# Interface substitutions in a nanobody designed against a DUF3862 protein

The target was a DUF3862 domain-containing protein from Gammaproteobacteria.

Target sequence: MFKKVTLTLCIATLTVLAGCNKLTEDNYSKLKMGMERKEVERIFGSPKECQSAFKATNCSWQEGDATLQVQFVESKVLSYFGNKIK

Starting nanobody (VHH), the first template, numbered sequentially along its chain: QVQLVESGGGLVQAGGSLRLSCAASGSIPSNTIKGWYRQAPGKERELVAAINSDGSTFYADSVKGRFTISRDNAKNTVYLQMNSLKPEDTAVYYCNFIPEGSLGLGYSEGGYWGKGTPVTVSS

Modelled complex:
Amino acid sequence: MFKKVTLTLCIATLTVLAGCNKLTEDNYSKLKMGMERKEVERIFGSPKECQSAFKATNCSWQEGDATLQVQFVESKVLSYFGNKIK
Amino acid sequence: QVQLVESGGGLVQAGGSLRLSCAASGSIPSNTIKGWYRQAPGKERELVAAINSDGSTFYADSVKGRFTISRDNAKNTVYLQMNSLKPEDTAVYYCNFIPEGSLGLGYSEGGYWGKGTPVTVSS
Repeated sequence: MFKKVTLTLCIATLTVLAGCNKLTEDNYSKLKMGMERKEVERIFGSPKECQSAFKATNCSWQEGDATLQVQFVESKVLSYFGNKIK
Repeated sequence: QVQLVESGGGLVQAGGSLRLSCAASGSIPSNTIKGWYRQAPGKERELVAAINSDGSTFYADSVKGRFTISRDNAKNTVYLQMNSLKPEDTAVYYCNFIPEGSLGLGYSEGGYWGKGTPVTVSS
């Protein structure tokens, strides 16, 4: 069996549901104004969707009932809001 | 009911300084993001600087190191100190107060906007 590449997305924690959920209080506490979008995506993964207007981009993430919205300007966090974050 | 009034704009020579003020007349939620935006002729409105309720700040790359945002929460007032001004800073400057957690469409169409104060930087 080929193990390389296999992998494994988040995966590894397939059997541990809580371990796969990236919308956690610990991760949410890392957000701050001015944070680079690449860092936000490193923490939370790719957003579910993004919408742009007035040189700002609003992106959302969702895990079950938990949601995260982040507003970016010049690829940096301007504002953010989480709901039902665990 | 709530109006934001900008002041402190005007004509200044390149290299000079201006201090903009924006005061709210009326009751504003305490947890707001206060920001300064500008729009030059023929260009889209752009964010210049913002400050949130915990004092964290954001600066556009074009003004970082030259502009300083500050606030006085007791007076519901936000300030923009503009130093080392360049002709490229010529624009109408608007202040904006947006409730924290009011993202998405609220950025461009939500919150409270001032009428703008013109700034002209001559060479």

All structures and outcomes below were computed rather than measured.

## 1. Candidate F58R/Y107H

F58R/Y107H was predicted to compromise binding severely. In the template, binder Phe58 in CDR2 lay against target Met33, Val73 and Lys76, and Tyr107 in CDR3 against target Phe54 and Ala56. The candidate could not be placed reliably, perhaps because more polar side chains suited these largely hydrophobic patches poorly.

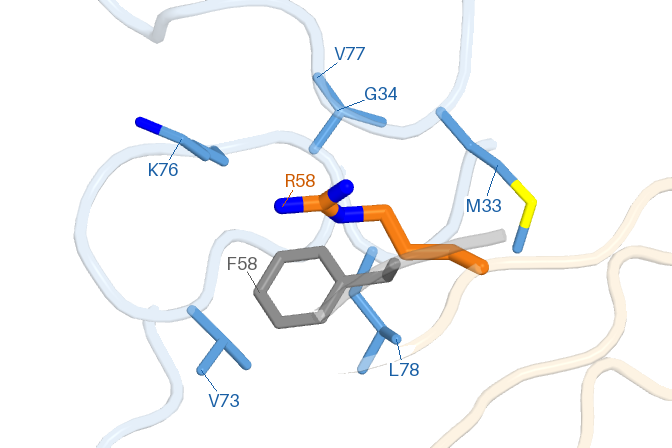
F58R with target Met33, Val73 and Lys76; the old side chain is gray, the new one orange and target residues blue. Here and below, any dashes link polar atoms that lie close in one sampled model; the discussion ignores those that don't recur across predictions.

## 2. Candidate N52L/Y107Q

After N52L/Y107Q, modelled binding fell far below the template's. Binder Asn52 in CDR2 had rested on target Met33, and no dependable pose emerged for the candidate. Glutamine at 107 may have covered target Phe54 and Ala56 poorly, although Leu52 could equally have been responsible.

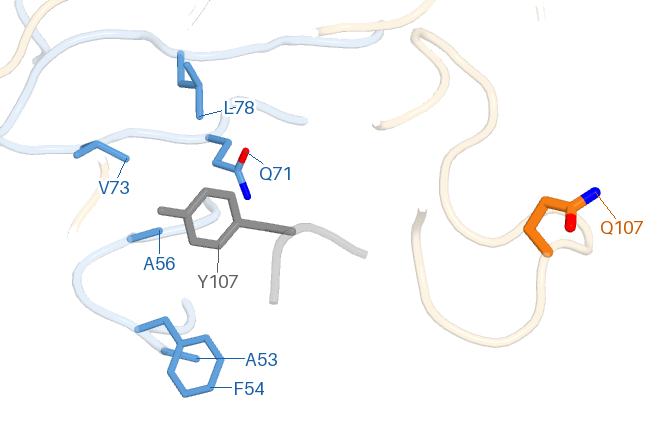
Y107Q, laid onto the template's pose, with target Phe54 and Ala56.

## 3. Candidate I33V/Y59E

The model indicated that I33V/Y59E weakened the interface. Binder Ile33 in CDR1 had only grazed target Leu78 and Ser79, as Tyr59 in CDR2 had target Lys76. The substitutions removed a methyl group and exchanged a ring for a carboxylate. With the new pose uncertain, these marginal contacts did not explain the loss.

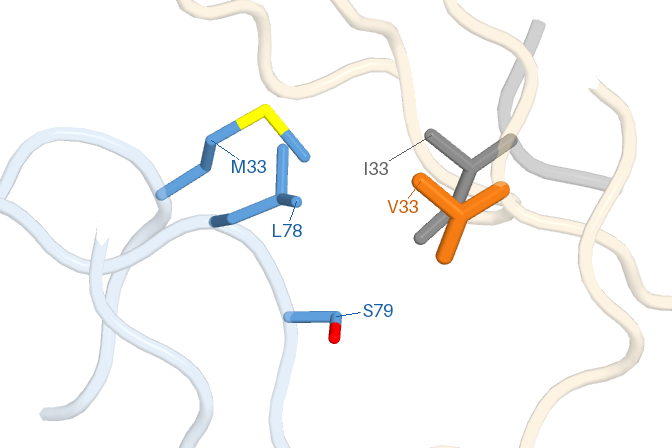
I33V with target Met33, Leu78 and Ser79.

## 4. Candidate G101S/S108R

The interaction made by G101S/S108R was predicted to lose strength against the template. In CDR3, Gly101 had lightly touched target Ser79 and Phe81, while Ser108 lay against target Phe54. No reliable pose was obtained. Both substitutions added bulk and polarity beside aromatic target residues, which may have unsettled the loop.

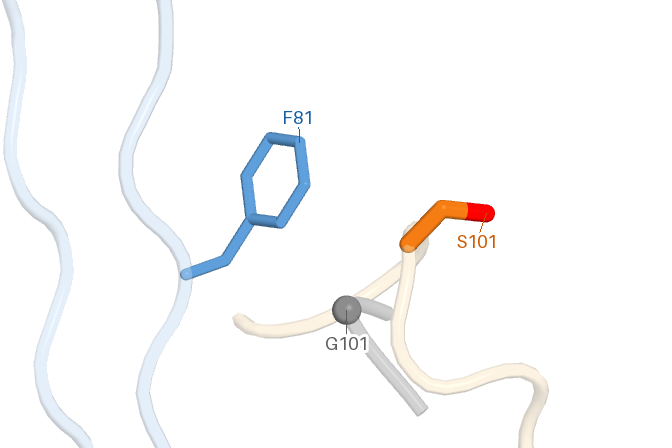
G101S with target Phe81.

## 5. Candidate G101L/G104R

G101L/G104R was expected to bind more loosely than the template. Both CDR3 glycines had made only faint contact, Gly104 with target Gln71, and the candidate's placement was uncertain. Large side chains may have crowded the interface or excluded backbone conformations available to glycine.

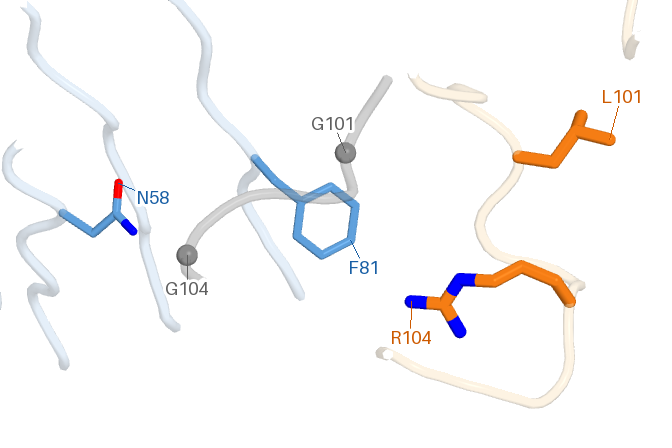
G101L/G104R, laid onto the template's pose, with target Asn58 and Phe81.

## 6. Candidate L103P/Y107H

The computed effect of L103P/Y107H on binding was unfavorable. Leu103 in CDR3 had spanned target strand residues Gln69, Ser79, Tyr80 and Phe81. No convincing pose remained. Proline has less reach and no backbone NH, and so might have disrupted this contact, but its effect was not separated from that of His107.

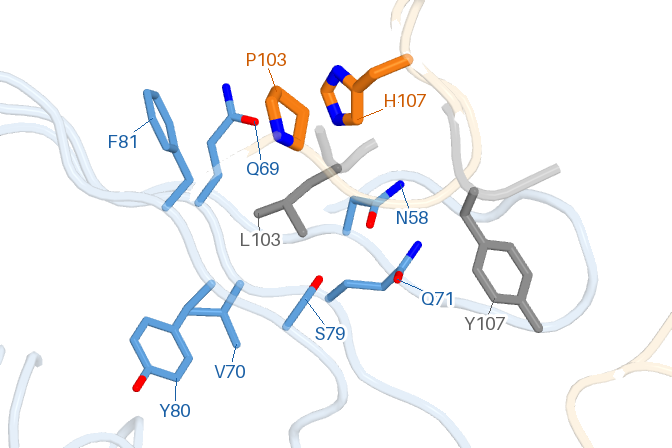
L103P/Y107H with target Gln69, Ser79, Tyr80 and Phe81.

## 7. Candidate F58H/Y107H

With F58H/Y107H, binding was predicted to be greatly impaired. The model found no reliable arrangement of the complex. Histidine kept a ring at both binder positions, suggesting that a small polar ring was insufficient against at least one of the patches around target Met33 and Phe54.

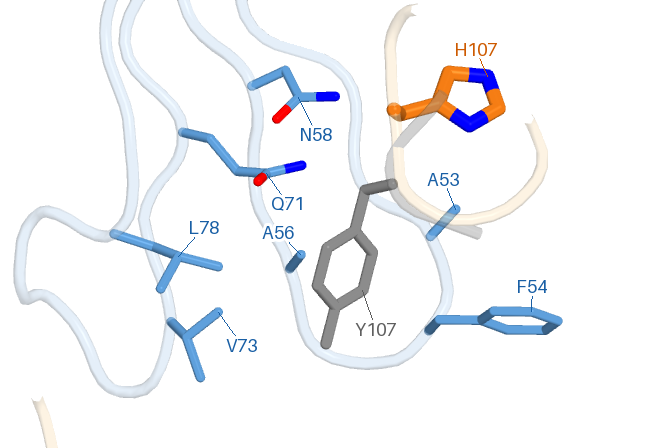
Y107H, laid onto the template's pose, with target Phe54, Ala56 and Val73.

## 8. Candidate N52L/Y107F

N52L/Y107F moved modelled binding sharply downward. The candidate lacked a trustworthy pose, although binder residue 107 had lost only a hydroxyl. Suspicion therefore fell on Leu52, shared with candidate 2: this binder position may need polarity despite adjoining target Met33. Neither substitution was tested alone.

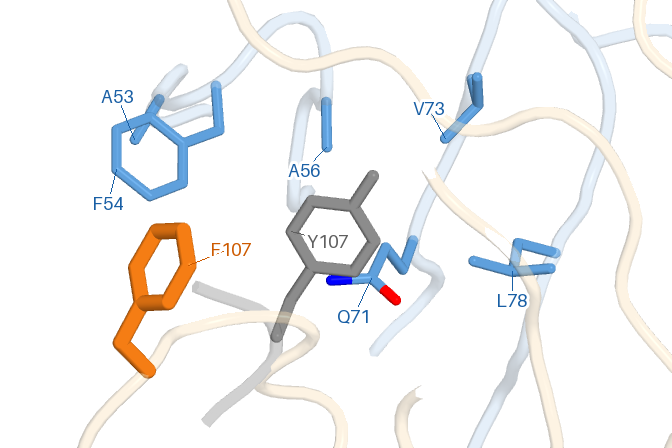
Y107F, laid onto the template's pose, with target Phe54 and Ala56.

## 9. Candidate N52D/F58L

The model indicated that N52D/F58L greatly strengthened the interface, and this candidate became the template. Binder Asp52, similar in size to asparagine, stayed against target Met33. Binder Leu58 kept target Met33 and Lys76 but exchanged Val73 for Leu78, which framework Leu47 no longer contacted. A short polar residue at 52 and a hydrophobic one at 58 apparently suited the site, but these modest shifts did not explain so large a gain.

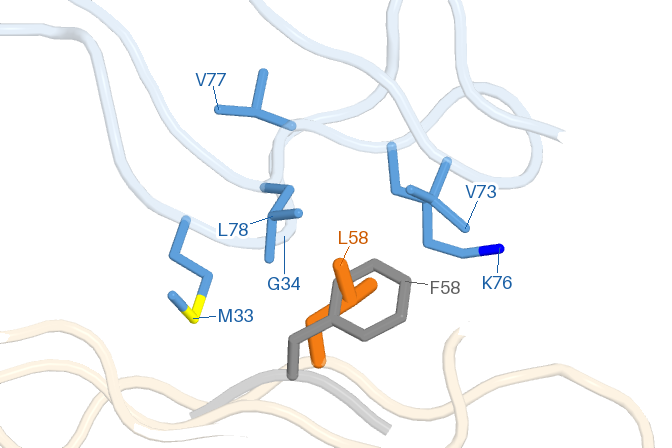
F58L with target Met33, Val73, Lys76 and Leu78.

## 10. Candidate I33T/L105V

The predicted interaction of I33T/L105V was much weaker than the template's. Binder Ile33 now lay against target Met33 and Ser79, whereas the smaller, polar threonine only brushed Met33. In CDR3, Val105 replaced leucine's faint contacts with a backbone hydrogen bond to target Gln71 and packing against Leu78. Binder Leu47 regained target Leu78, while binder Leu103 lost target Phe81. The lost packing may have outweighed the additions.

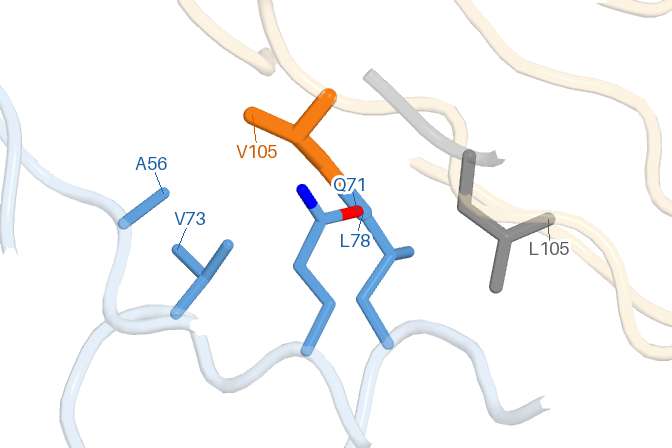
L105V with target Gln71 and Leu78, the old binder laid onto the new pose.

## 11. Candidate D52E/S56D

D52E/S56D was expected to give a looser binder than the template. In CDR2, Glu52 still rested on target Met33, and Asp56, like serine, scarcely reached target Lys32 and Met33, forming no salt bridge. Binder Gly104 even gained a backbone hydrogen bond to target Gln71, so the contacts left the decline unexplained.

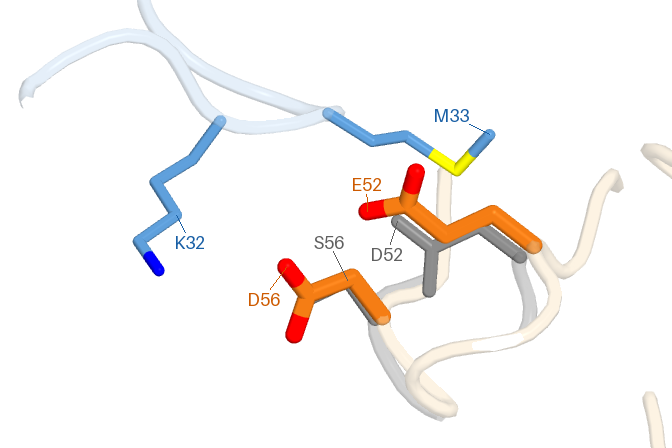
D52E/S56D with target Lys32 and Met33.

## 12. Candidate A50Q/Y107K

For A50Q/Y107K, the predicted effect on binding was strongly unfavorable. Ala50 in CDR2 had sat against target Met33, and binder Tyr107 against target Phe54. The candidate could not be positioned with confidence. Glutamine may have been too large for the first site, or lysine too polar for the second.

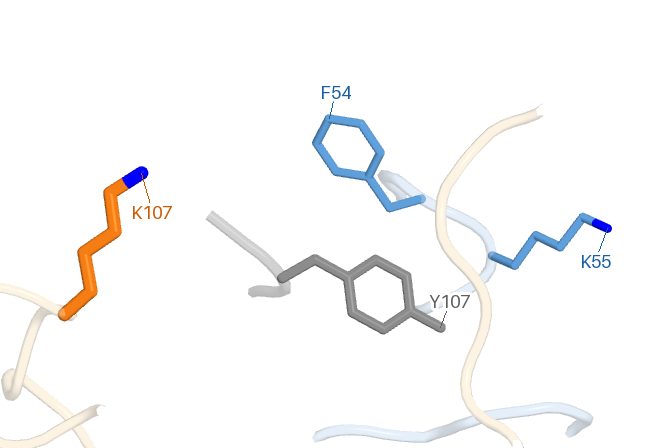
Y107K, laid onto the template's pose, with target Phe54 and Lys55.

## 13. Candidate S56N/G104T

S56N/G104T was predicted to improve binding and became the template. Binder Asn56 settled against target Met33, which serine had hardly reached. Binder Thr104 lightly touched target Gln71, where glycine had no steady contact, although binder Leu103 lost target Phe81. The neutral amide's longer reach may have helped, but the two contributions were not separated.

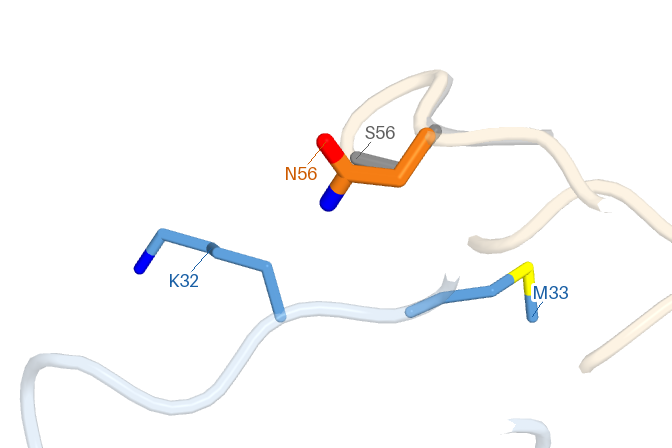
S56N with target Lys32 and Met33.

## 14. Candidate L58F/S102T

After L58F/S102T, modelled binding rose, and both substitutions were carried forward. The restored binder Phe58 contacted target Val73 in place of Leu78, retaining Met33 and Lys76. Thr102 in CDR3 kept serine's backbone hydrogen bond to target Ser79. Binder Leu47 regained target Leu78, and binder Leu105 gained target Ala53. The benefit could have come from this wider hydrophobic coverage or from branched threonine steadying the loop.

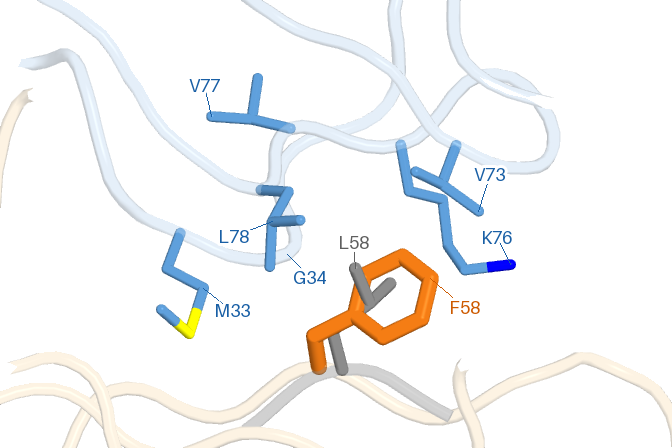
L58F with target Met33, Val73, Lys76 and Leu78.

## 15. Candidate I51V/F58M

According to the model, I51V/F58M weakened the interface. Binder residue 51 remained at the fringe of target Met33, while binder Met58 kept all of phenylalanine's partners and added target Leu78. The contacts thus offered no explanation, although ordering a flexible methionine may have carried a cost.

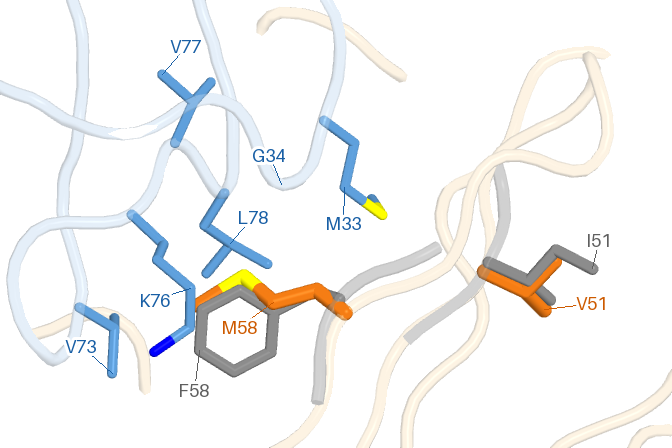
I51V/F58M with target Met33, Val73, Lys76 and Leu78.

## 16. Candidate A50Y/T57L

The interaction made by A50Y/T57L lost much of its predicted strength. Thr57 in CDR2 had only skimmed target Met33 and Gly34, and no reliable pose was found after substitution. As with glutamine in candidate 12, tyrosine may have overfilled the space that binder Ala50 occupied against target Met33.

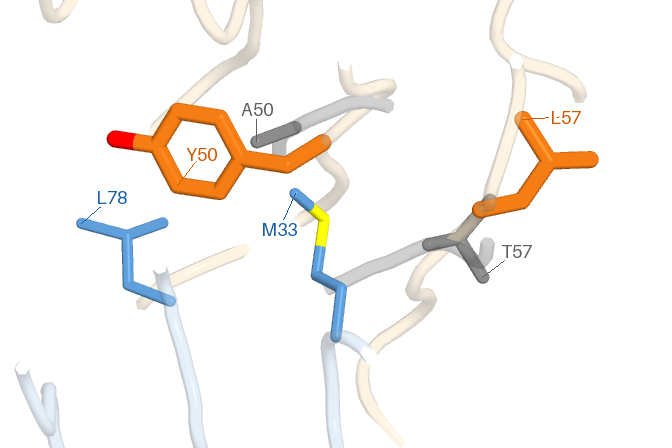
A50Y/T57L with target Met33 and Leu78.

## 17. Candidate I51L/Y107L

I51L/Y107L was expected to bind about as well as the template, which was retained. Binder Leu51 remained marginal to target Met33, while Leu107 kept target Ala56 and added Val73. Binder Leu103 gained target Gln71 and Phe81, and its backbone hydrogen bond to target Asn58 passed to binder Thr104. In this background, a hydrophobic side chain without a ring appeared sufficient at 107.

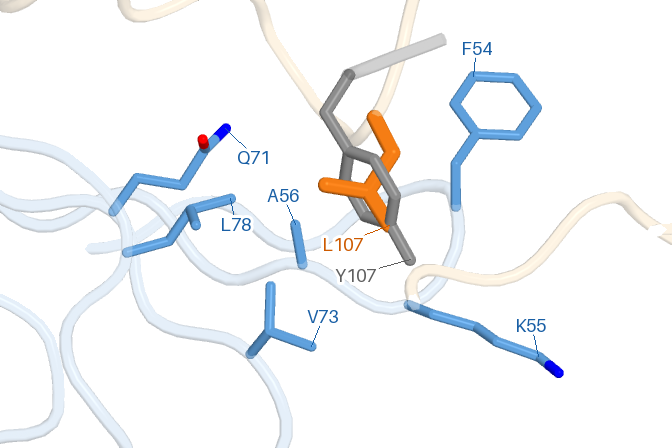
Y107L with target Phe54, Ala56 and Val73.

## 18. Candidate F58L/G101L

F58L/G101L was computed to be highly unfavorable for binding. Binder Leu58 again traded target Val73 for Leu78, which binder Leu47 lost. Binder Leu101 reached target Phe81, but the backbone hydrogen bonds from binder residues 101 and 102 to target Ser79, and from 103 to target Asn58, disappeared. Because Leu58 had been tolerated earlier, disruption of the CDR3 backbone by Leu101 seemed the likelier cause.

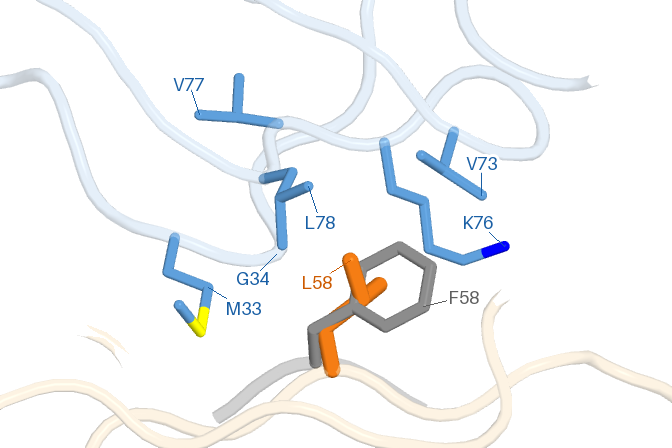
F58L with target Met33, Val73, Lys76 and Leu78.

## 19. Candidate A50S/L103Y

A50S/L103Y was predicted to impair binding severely. Binder Leu103 had combined a backbone hydrogen bond to target Asn58 with packing against Gln69, Ser79 and Tyr80. The candidate had no dependable pose. Tyrosine may have been too bulky there, or the hydroxyl of binder Ser50 ill suited to target Met33.

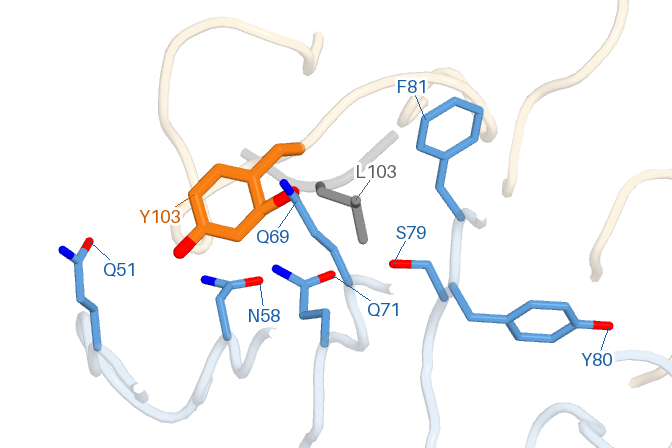
L103Y with target Asn58, Gln69, Ser79 and Tyr80.

## Final design and preferences of the target

Candidate 14 was the best design, with predicted binding far better than that of the starting nanobody. It carried N52D/S56N/S102T/G104T, position 58 having returned to phenylalanine, and its interface was modelled with confidence.

Final sequence: QVQLVESGGGLVQAGGSLRLSCAASGSIPSNTIKGWYRQAPGKERELVAAIDSDGNTFYADSVKGRFTISRDNAKNTVYLQMNSLKPEDTAVYYCNFIPEGTLTLGYSEGGYWGKGTPVTVSS

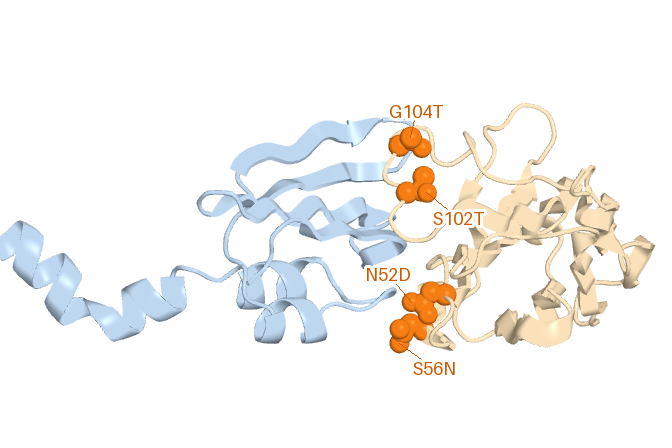
The final complex, with the target pale blue, the binder pale orange and side chains that differ from the start as orange spheres.

Because substitutions came in pairs, preferences at single positions remained inferences. Around target Met33, the predictions favored a close fit from the binder's hydrophobic Ile33, small Ala50, short polar Asp52 and Phe58, for which leucine also served in earlier templates. Neutral binder Asn56 finished against target Lys32. The framework extended this surface, with Leu47 on target Val73 and Leu78, and with Glu46 and Asp61 forming salt bridges to target Lys55 and Lys76, respectively; these binder positions were never varied.

In CDR3, the predictions favored backbone hydrogen bonds from Gly101, Thr102, Leu103 and Thr104 to target Ser79, Asn58 and Gln71. Hydrophobic side chains supported them: Leu103 against target Gln69, Ser79 and Tyr80, Leu105 against target Gln51, Ala53 and Asn58, and tyrosine or leucine at 107 against target Ala56.

The predictions disfavored candidates that enlarged binder Ala50 or Gly101, shortened Ile33, replaced Leu103 with proline or tyrosine, put leucine or glutamate at 52, or placed strongly polar or charged residues at 58 or 107. Added contacts alone did not ensure better predicted binding.